Side-chain replacements in a nanobody against a TetR/AcrR family regulator

The target was a TetR/AcrR family transcriptional regulator from Bacillales.

Target sequence: MSLYEKLPSDFLIQFYYEVKKMISKGLVSKNMYYELGLIIASASRRGILMDKPKDFEQHIVHEVLMELSN

Starting nanobody, numbered sequentially along the chain: QVQLVESGGGLVQAGGSLRLSCAASGNIDSFRIMGWYRQTPGSQRELVATILASDFSPAGNTNYVDSVKGRFTISGDNAKNTVYLQMSSLKPEDTAVYYCNLLLVDYSGAGLYYYWGQGTQVTVSS

Backbone model:
Amino acid sequence: MSLYEKLPSDFLIQFYYEVKKMISKGLVSKNMYYELGLIIASASRRGILMDKPKDFEQHIVHEVLMELSN
Amino acid sequence: QVQLVESGGGLVQAGGSLRLSCAASGNIDSFRIMGWYRQTPGSQRELVATILASDFSPAGNTNYVDSVKGRFTISGDNAKNTVYLQMSSLKPEDTAVYYCNLLLVDYSGAGLYYYWGQGTQVTVSS
Repeated sequence: MSLYEKLPSDFLIQFYYEVKKMISKGLVSKNMYYELGLIIASASRRGILMDKPKDFEQHIVHEVLMELSN
Repeated sequence: QVQLVESGGGLVQAGGSLRLSCAASGNIDSFRIMGWYRQTPGSQRELVATILASDFSPAGNTNYVDSVKGRFTISGDNAKNTVYLQMSSLKPEDTAVYYCNLLLVDYSGAGLYYYWGQGTQVTVSS
């Protein structure tokens, strides 16, 4: 069970907004997109909808390709 | 890398008090959620109390499991990178290993990280 499943919903939402703020400032990493996916999934299980950034899938595909080319 | 060290656990009679401390190593420009979780054998770790630690603003930025409301208080000290759990009116049901947790967004590295402490035993005798 991930840590995000244990957080109160309002704290999970605030953490999500902080991550979005970093993305809007161009502070982006593979780790951040992966963890954002886990946050969104945890929120969805509670009936809370969180928007994916437009480039979300692009970053996920890149991470998979980097693993394959390693 | 961040290390968390818990202290303050021990054996206490029902109705007594303990104060747990969790010191985090390092000064990181980050958004932080810190918290206390507890675990009994055969169970998962359960949230006890959590605090948004960006400025250690206690009012409106804390959360507690219902079973400890009014008895436990979470607080922080930014100068010491430390979070505290003041436990009062302790009950045998509060007996568990207590773990400190840190969830952070590292502005310099643009990453999300989480850390657990080693745990500190709290035992409440009837």

All structures and binding changes described here were computed, not observed in experiments.

The first mutant was G109R, in the binder's CDR3, where the glycine only grazed target S29. The replacement was predicted to improve binding and was carried forward. The arginine also just grazed S29, while binder V105 gained packing on target E18 and binder Y107 on target L27. Any benefit was probably indirect, through the way the loop sat.

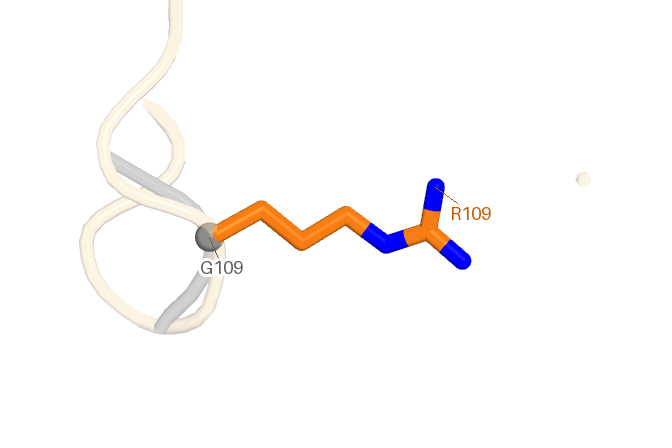
G109R, with no target residue near enough to draw; close-ups show old side chains in gray, new ones in orange and target residues in blue. Each close-up shows one of several predicted models, with close polar atoms joined by dashes; some don't hold up in repeat predictions, and the text doesn't count them.

In I33L+L112N, the CDR1 isoleucine had packed on target L7, F11 and F15. The CDR3 leucine had packed on target F15, V19, M32 and E35, with a backbone hydrogen bond to N31. Computationally, this mutant compared very unfavorably with the running best. No reliable pose emerged. An amide probably suited the leucine's largely nonpolar site poorly, though I33L may have contributed.

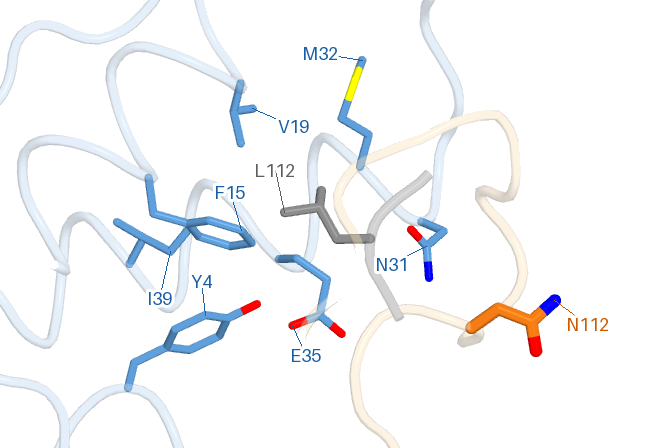
L112N laid onto the earlier design's pose, near target F15, V19, M32 and E35.

F31R+N101T changed a CDR1 phenylalanine lying against target Q14, F15 and E18, and a CDR3 asparagine touching target L3. The predicted binding outlook was strongly negative, and the binder could not be placed with confidence. Arginine might have paired with E18 but would have sacrificed the aromatic packing. The threonine's share was unknown.

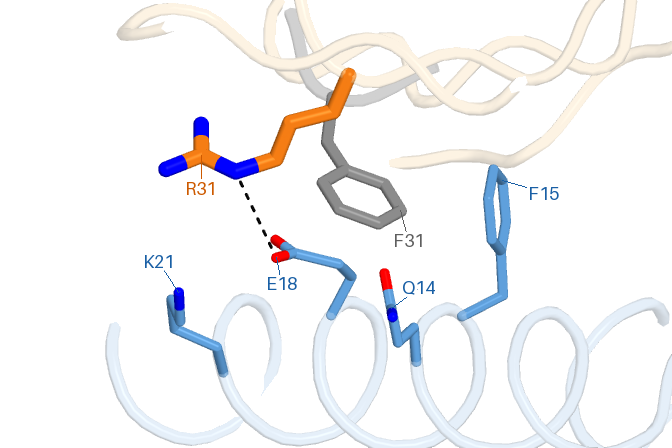
F31R with target Q14, F15, E18 and K21.

L103F+V105Y put rings where CDR3 had met target L3, Y4 and F15 through the leucine, and F15, E18 and M22 through the valine. The pair made predicted binding far worse and left no dependable pose. Two bulky side chains around target F15 may have overfilled the space.

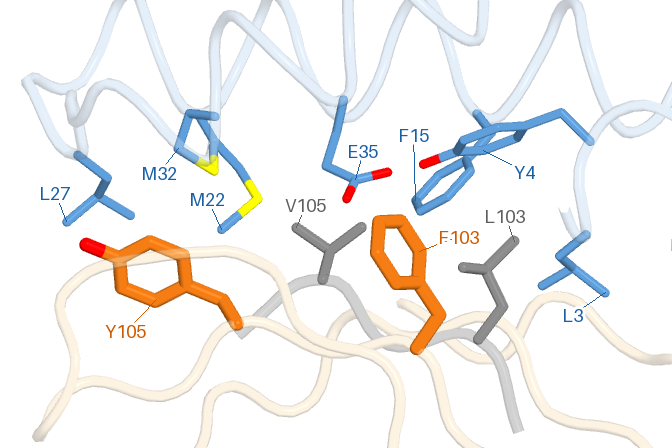
L103F+V105Y with target L3, Y4, F15 and M22.

F31N alone replaced the binder ring resting on target Q14, F15 and E18. In the calculation it bound less favorably than the running best. The asparagine touched and hydrogen-bonded to E18 but left Q14 and F15. Binder Y113 gained target N31, while binder L47 and T50 lost target P8 and binder L112 lost target M32. A hydrogen bond apparently did not make up for the ring's broad surface.

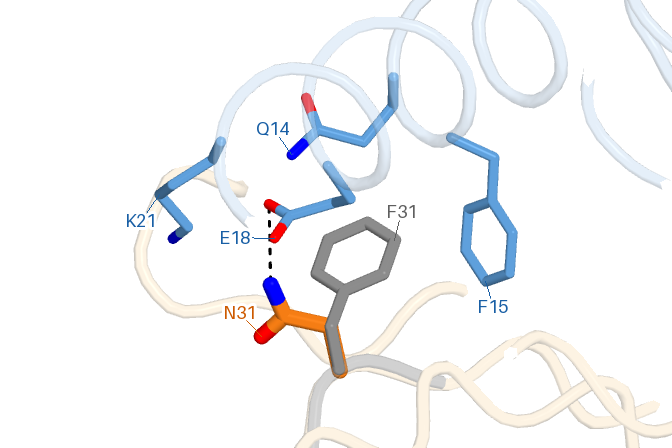
F31N with target Q14, F15, E18 and K21.

A110W enlarged a CDR3 alanine that packed on target L27 and V28 and hydrogen-bonded through its backbone to S29. The computed outlook for binding was negative. Tryptophan kept L27 and the hydrogen bond but lost V28, suggesting that it was too large to nestle against this target loop.

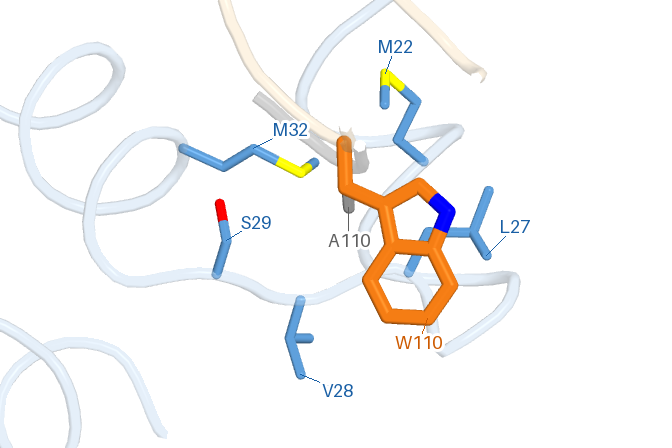
A110W with target L27, V28 and S29.

I51Y+L103D altered a CDR2 isoleucine that brushed target F11 and the leucine lying on target L3, Y4 and F15. Modelled binding became much weaker, with no trustworthy pose. Burying a carboxylate among hydrophobic residues is costly and was the likelier cause, although the tyrosine was not tested separately.

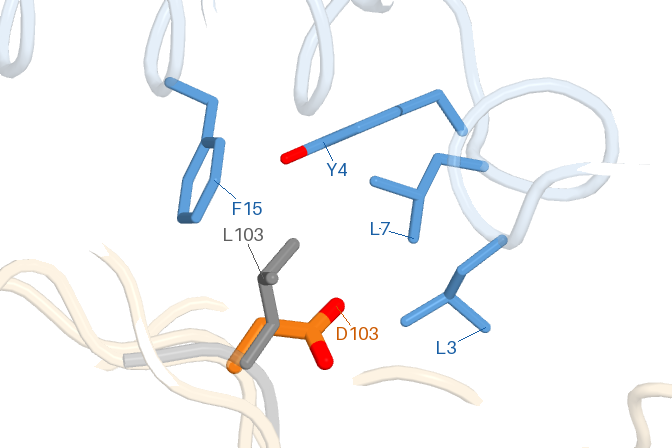
L103D with target L3, Y4, L7 and F15.

Y107W+L112F+Y114W enlarged three CDR3 residues. Y107 had hydrogen-bonded to target E18 and packed on E18, M22 and L27; L112 had lain on target F15, V19, M32 and E35; and Y114 had touched target L3. Computationally, the mutant fell short of the running best.

W107 gave up target E18 and reached K21 and K25, F112 traded target M32 for I39, and W114 added hydrogen bonds to target Y4 and E35. Meanwhile binder L47 and T50 lost target P8, and binder N101 lost target L3. The larger rings may have gained local contacts at the expense of the overall fit.

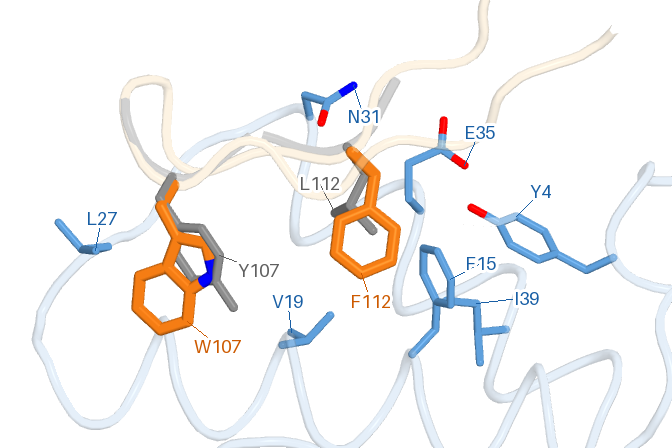
L112F and Y107W with target F15, V19, L27, E35 and I39.

F31D+Y107I replaced two binder aromatics bordering target E18, the first also touching Q14 and F15 and the second M22 and L27. The binding forecast was strongly negative, and the pose was unresolved. Aspartate would have brought a like charge near E18, while isoleucine could not supply the tyrosine's hydrogen bond.

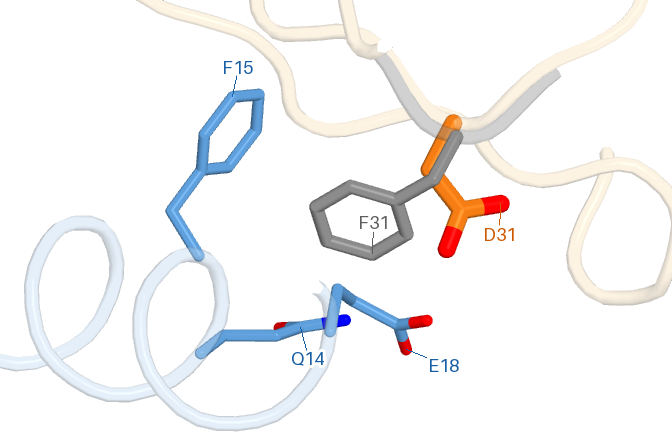
F31D with target Q14, F15 and E18.

In L52F+L103S, the CDR2 leucine had packed on target F11 and Q14, and the CDR3 leucine on target L3, Y4 and F15. Together the replacements greatly weakened predicted binding, and no convincing complex formed. Serine probably left a hydrophobic site underfilled, though crowding by the phenylalanine was also possible.

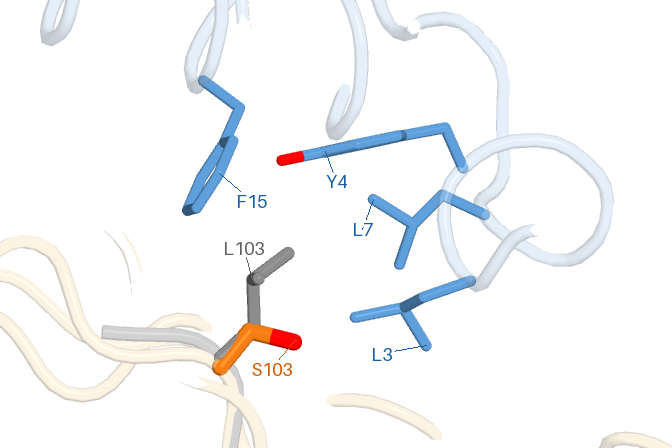
L103S with target L3, Y4, L7 and F15.

L52F+L112D combined the same change beside target F11 and Q14 with replacement of the leucine on target F15, V19, M32 and E35. The computed binding was far less favorable than that of the running best, without a credible pose. Aspartate would have faced both nonpolar surface and the charge of E35, but L52F, common to this mutant and the last, could not be cleared.

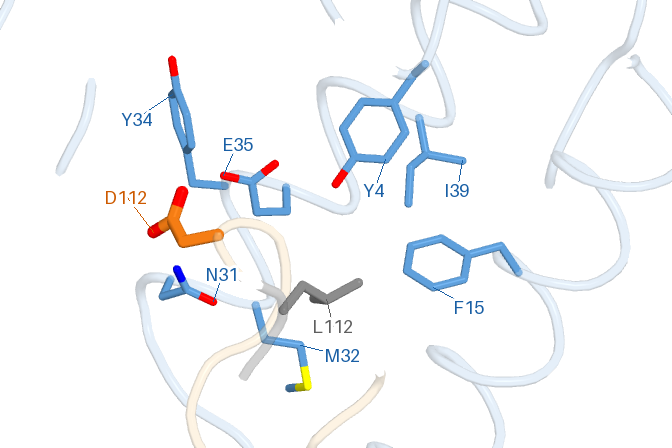
L112D laid onto the earlier design's pose, near target F15, M32 and E35.

A53Y+Y114L changed a CDR2 alanine with no steady target contact and the tyrosine on target L3. The predicted outlook for binding was positive, and both joined the running best. Y53 made no steady contact either, and L114 kept L3. Binder D55 gained a salt bridge to target K21, binder N63 reached target F11, and binder Y113 reached target N31, while binder L47 and T50 left target P8. The binder seemed to have settled differently, through either replacement or both.

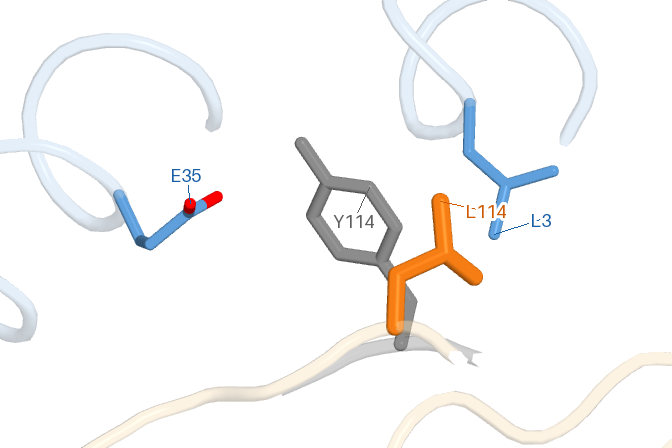
Y114L with target L3 and E35.

L103I+Y107R replaced the leucine on target L3, Y4 and F15 and the tyrosine spanning target E18, M22 and L27. It left predicted binding about the same and was not kept. Isoleucine preserved the leucine's contacts. Arginine formed a salt bridge with E18 but lost the tyrosine's packing, and binder D55 came close to the like-charged E18. Gains and losses may have cancelled.

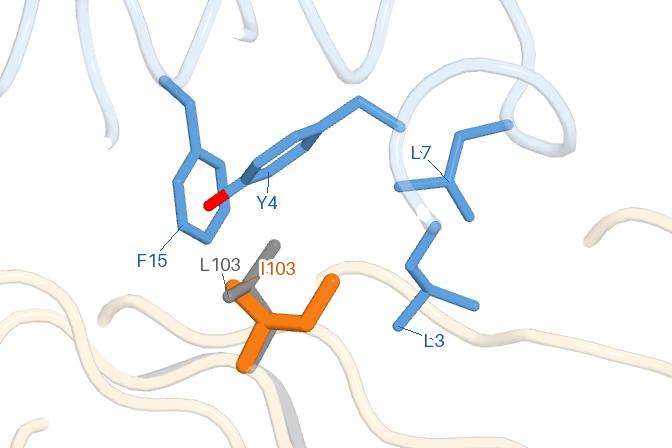
L103I with target L3, Y4, L7 and F15.

F31D+G111N changed the ring on target Q14, F15 and E18 along with a CDR3 glycine that skimmed target M22, S29, N31 and M32. Computationally, it bound far worse than the running best, and its placement was uncertain. Aspartate again looked ill suited beside E18, and there may have been little room for a side chain at binder position 111.

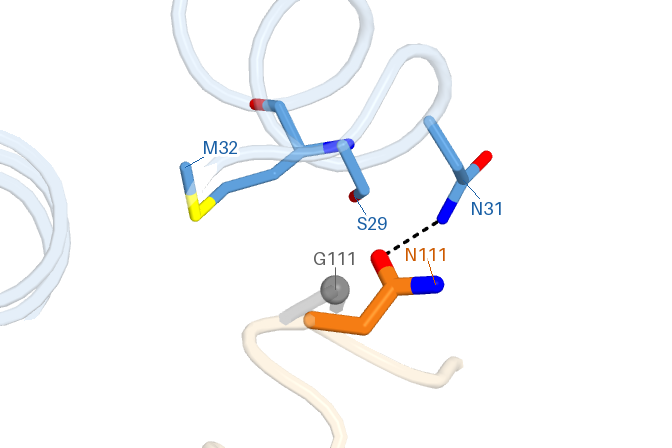
G111N with target S29, N31 and M32.

A110P+L114Y replaced the alanine against target L27, V28 and S29 and restored tyrosine in place of the leucine on target L3. The modelled binding outlook was favorable, and this became the running best. Proline retained the alanine's contacts, including the backbone hydrogen bond, and Y114 added target E35. The binder's D55 salt bridge and Y113 contact disappeared. Proline may have stiffened the loop while staying compact enough to fit, but its effect was not separated from the tyrosine's.

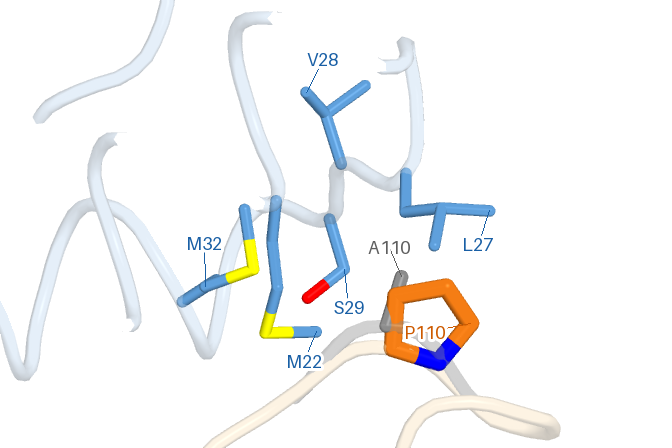
A110P with target L27, V28 and S29.

I33E+P110Y replaced the isoleucine on target L7, F11 and F15 and the proline against target L27, V28 and S29. Predicted binding dropped sharply, and no pose could be trusted. Glutamate would have put charge into a hydrophobic patch, and tyrosine may have been too bulky at 110, as tryptophan had seemed to be.

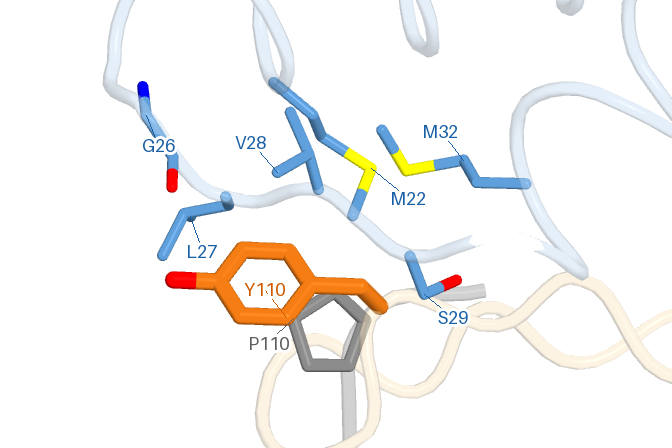
P110Y laid onto the earlier design's pose, near target L27, V28 and S29.

F56P+V105L changed a CDR2 phenylalanine without steady target contact and the valine on target F15, E18 and M22. In the calculation it bound comparably to the running best, which stayed in place. P56 had no steady contact, and L105 exchanged target F15 for V19, apparently moving the packing without improving it.

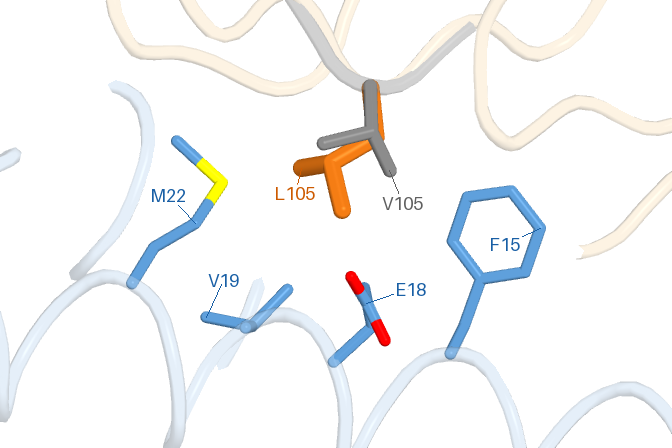
V105L with target F15, E18, V19 and M22.

I51L+Y107T+L112Y altered the isoleucine grazing target F11, the tyrosine on target E18, M22 and L27, and the leucine on target F15, V19 and E35. The computed binding outlook was very poor, with no reliable pose. Threonine was probably too short to reach E18, and tyrosine may have crowded position 112, but the causes could not be separated.

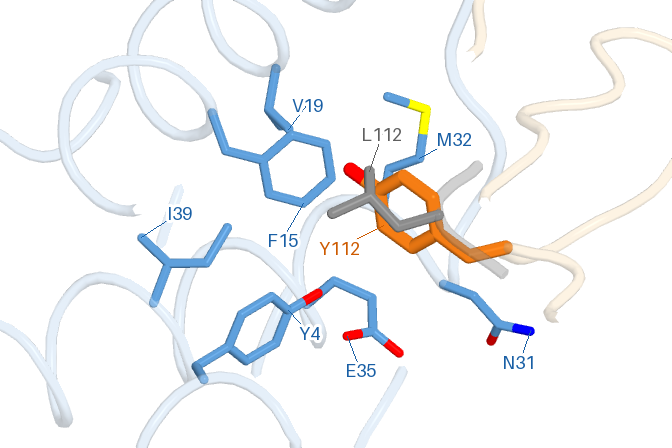
L112Y with target F15, V19, M32 and E35.

F56P+V105L+L112I revisited the noncontacting phenylalanine and the valine on target F15, E18 and M22. It also changed the leucine that packed on target F15, V19 and E35 and hydrogen-bonded through its backbone to N31. The combination improved predicted binding, and all three were kept.

P56 still made no steady contact, but L105 now held target F15 as well as E18, V19 and M22. I112 added target M32 and lost the backbone hydrogen bond, and binder Y107 lost its packing on target E18 while still hydrogen-bonding to it. Since F56P+V105L had been neutral, L112I made the difference in this background, perhaps because its branching let residues 105 and 112 fit together around F15 and V19.

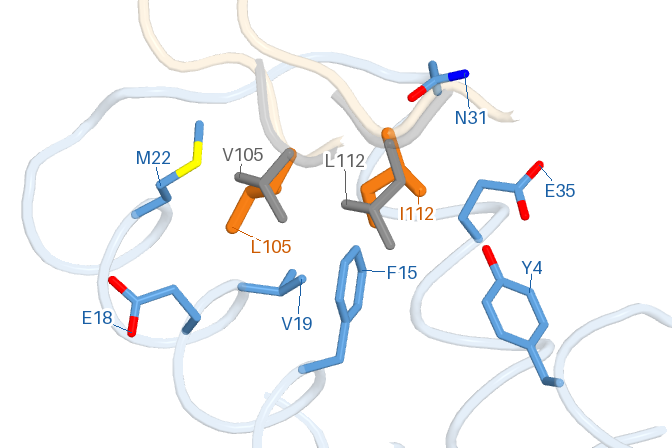
L112I and V105L with target F15, E18, V19, M22 and E35.

That mutant was the best overall. It carried A53Y+F56P+V105L+G109R+A110P+L112I, had a confidently modelled interface, and was predicted to bind far better than the starting nanobody.

Final sequence: QVQLVESGGGLVQAGGSLRLSCAASGNIDSFRIMGWYRQTPGSQRELVATILYSDPSPAGNTNYVDSVKGRFTISGDNAKNTVYLQMSSLKPEDTAVYYCNLLLLDYSRPGIYYYWGQGTQVTVSS

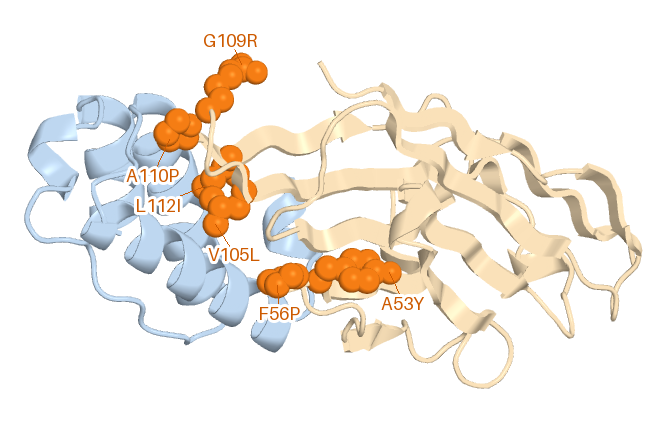
The final complex, with the target in pale blue, the binder in pale orange and side chains that differ from the start as orange spheres.

Taken together, the predictions favored close hydrophobic packing around target F15, with an aromatic ring at binder 31 and medium aliphatic side chains at 33, 103, 105 and 112. Leucine or isoleucine appeared acceptable at 103, and leucine at 105 worked best alongside isoleucine at 112. The binder's Y37, N101, L103, Y114 and W116 covered target L3, while its L47, T50, L52 and N63 lay along target P8 and F11.

Around that core, the predictions favored a hydrogen-bonding partner for target E18 at binder 107, where tyrosine served and arginine seemed tolerable, and a compact residue at 110, proline in the best design, against target L27 to S29. Binder Y114 ended up hydrogen-bonded to target E35, and R109 helped without any firm contact of its own. The changes to avoid were polar or charged side chains at 31, 33, 103 and 112, especially acids near target E18 or E35, and large rings at 103, 105, 110 and 112. Most of those warnings came from combined replacements, and only F31N and A110W were shown to lower predicted binding on their own.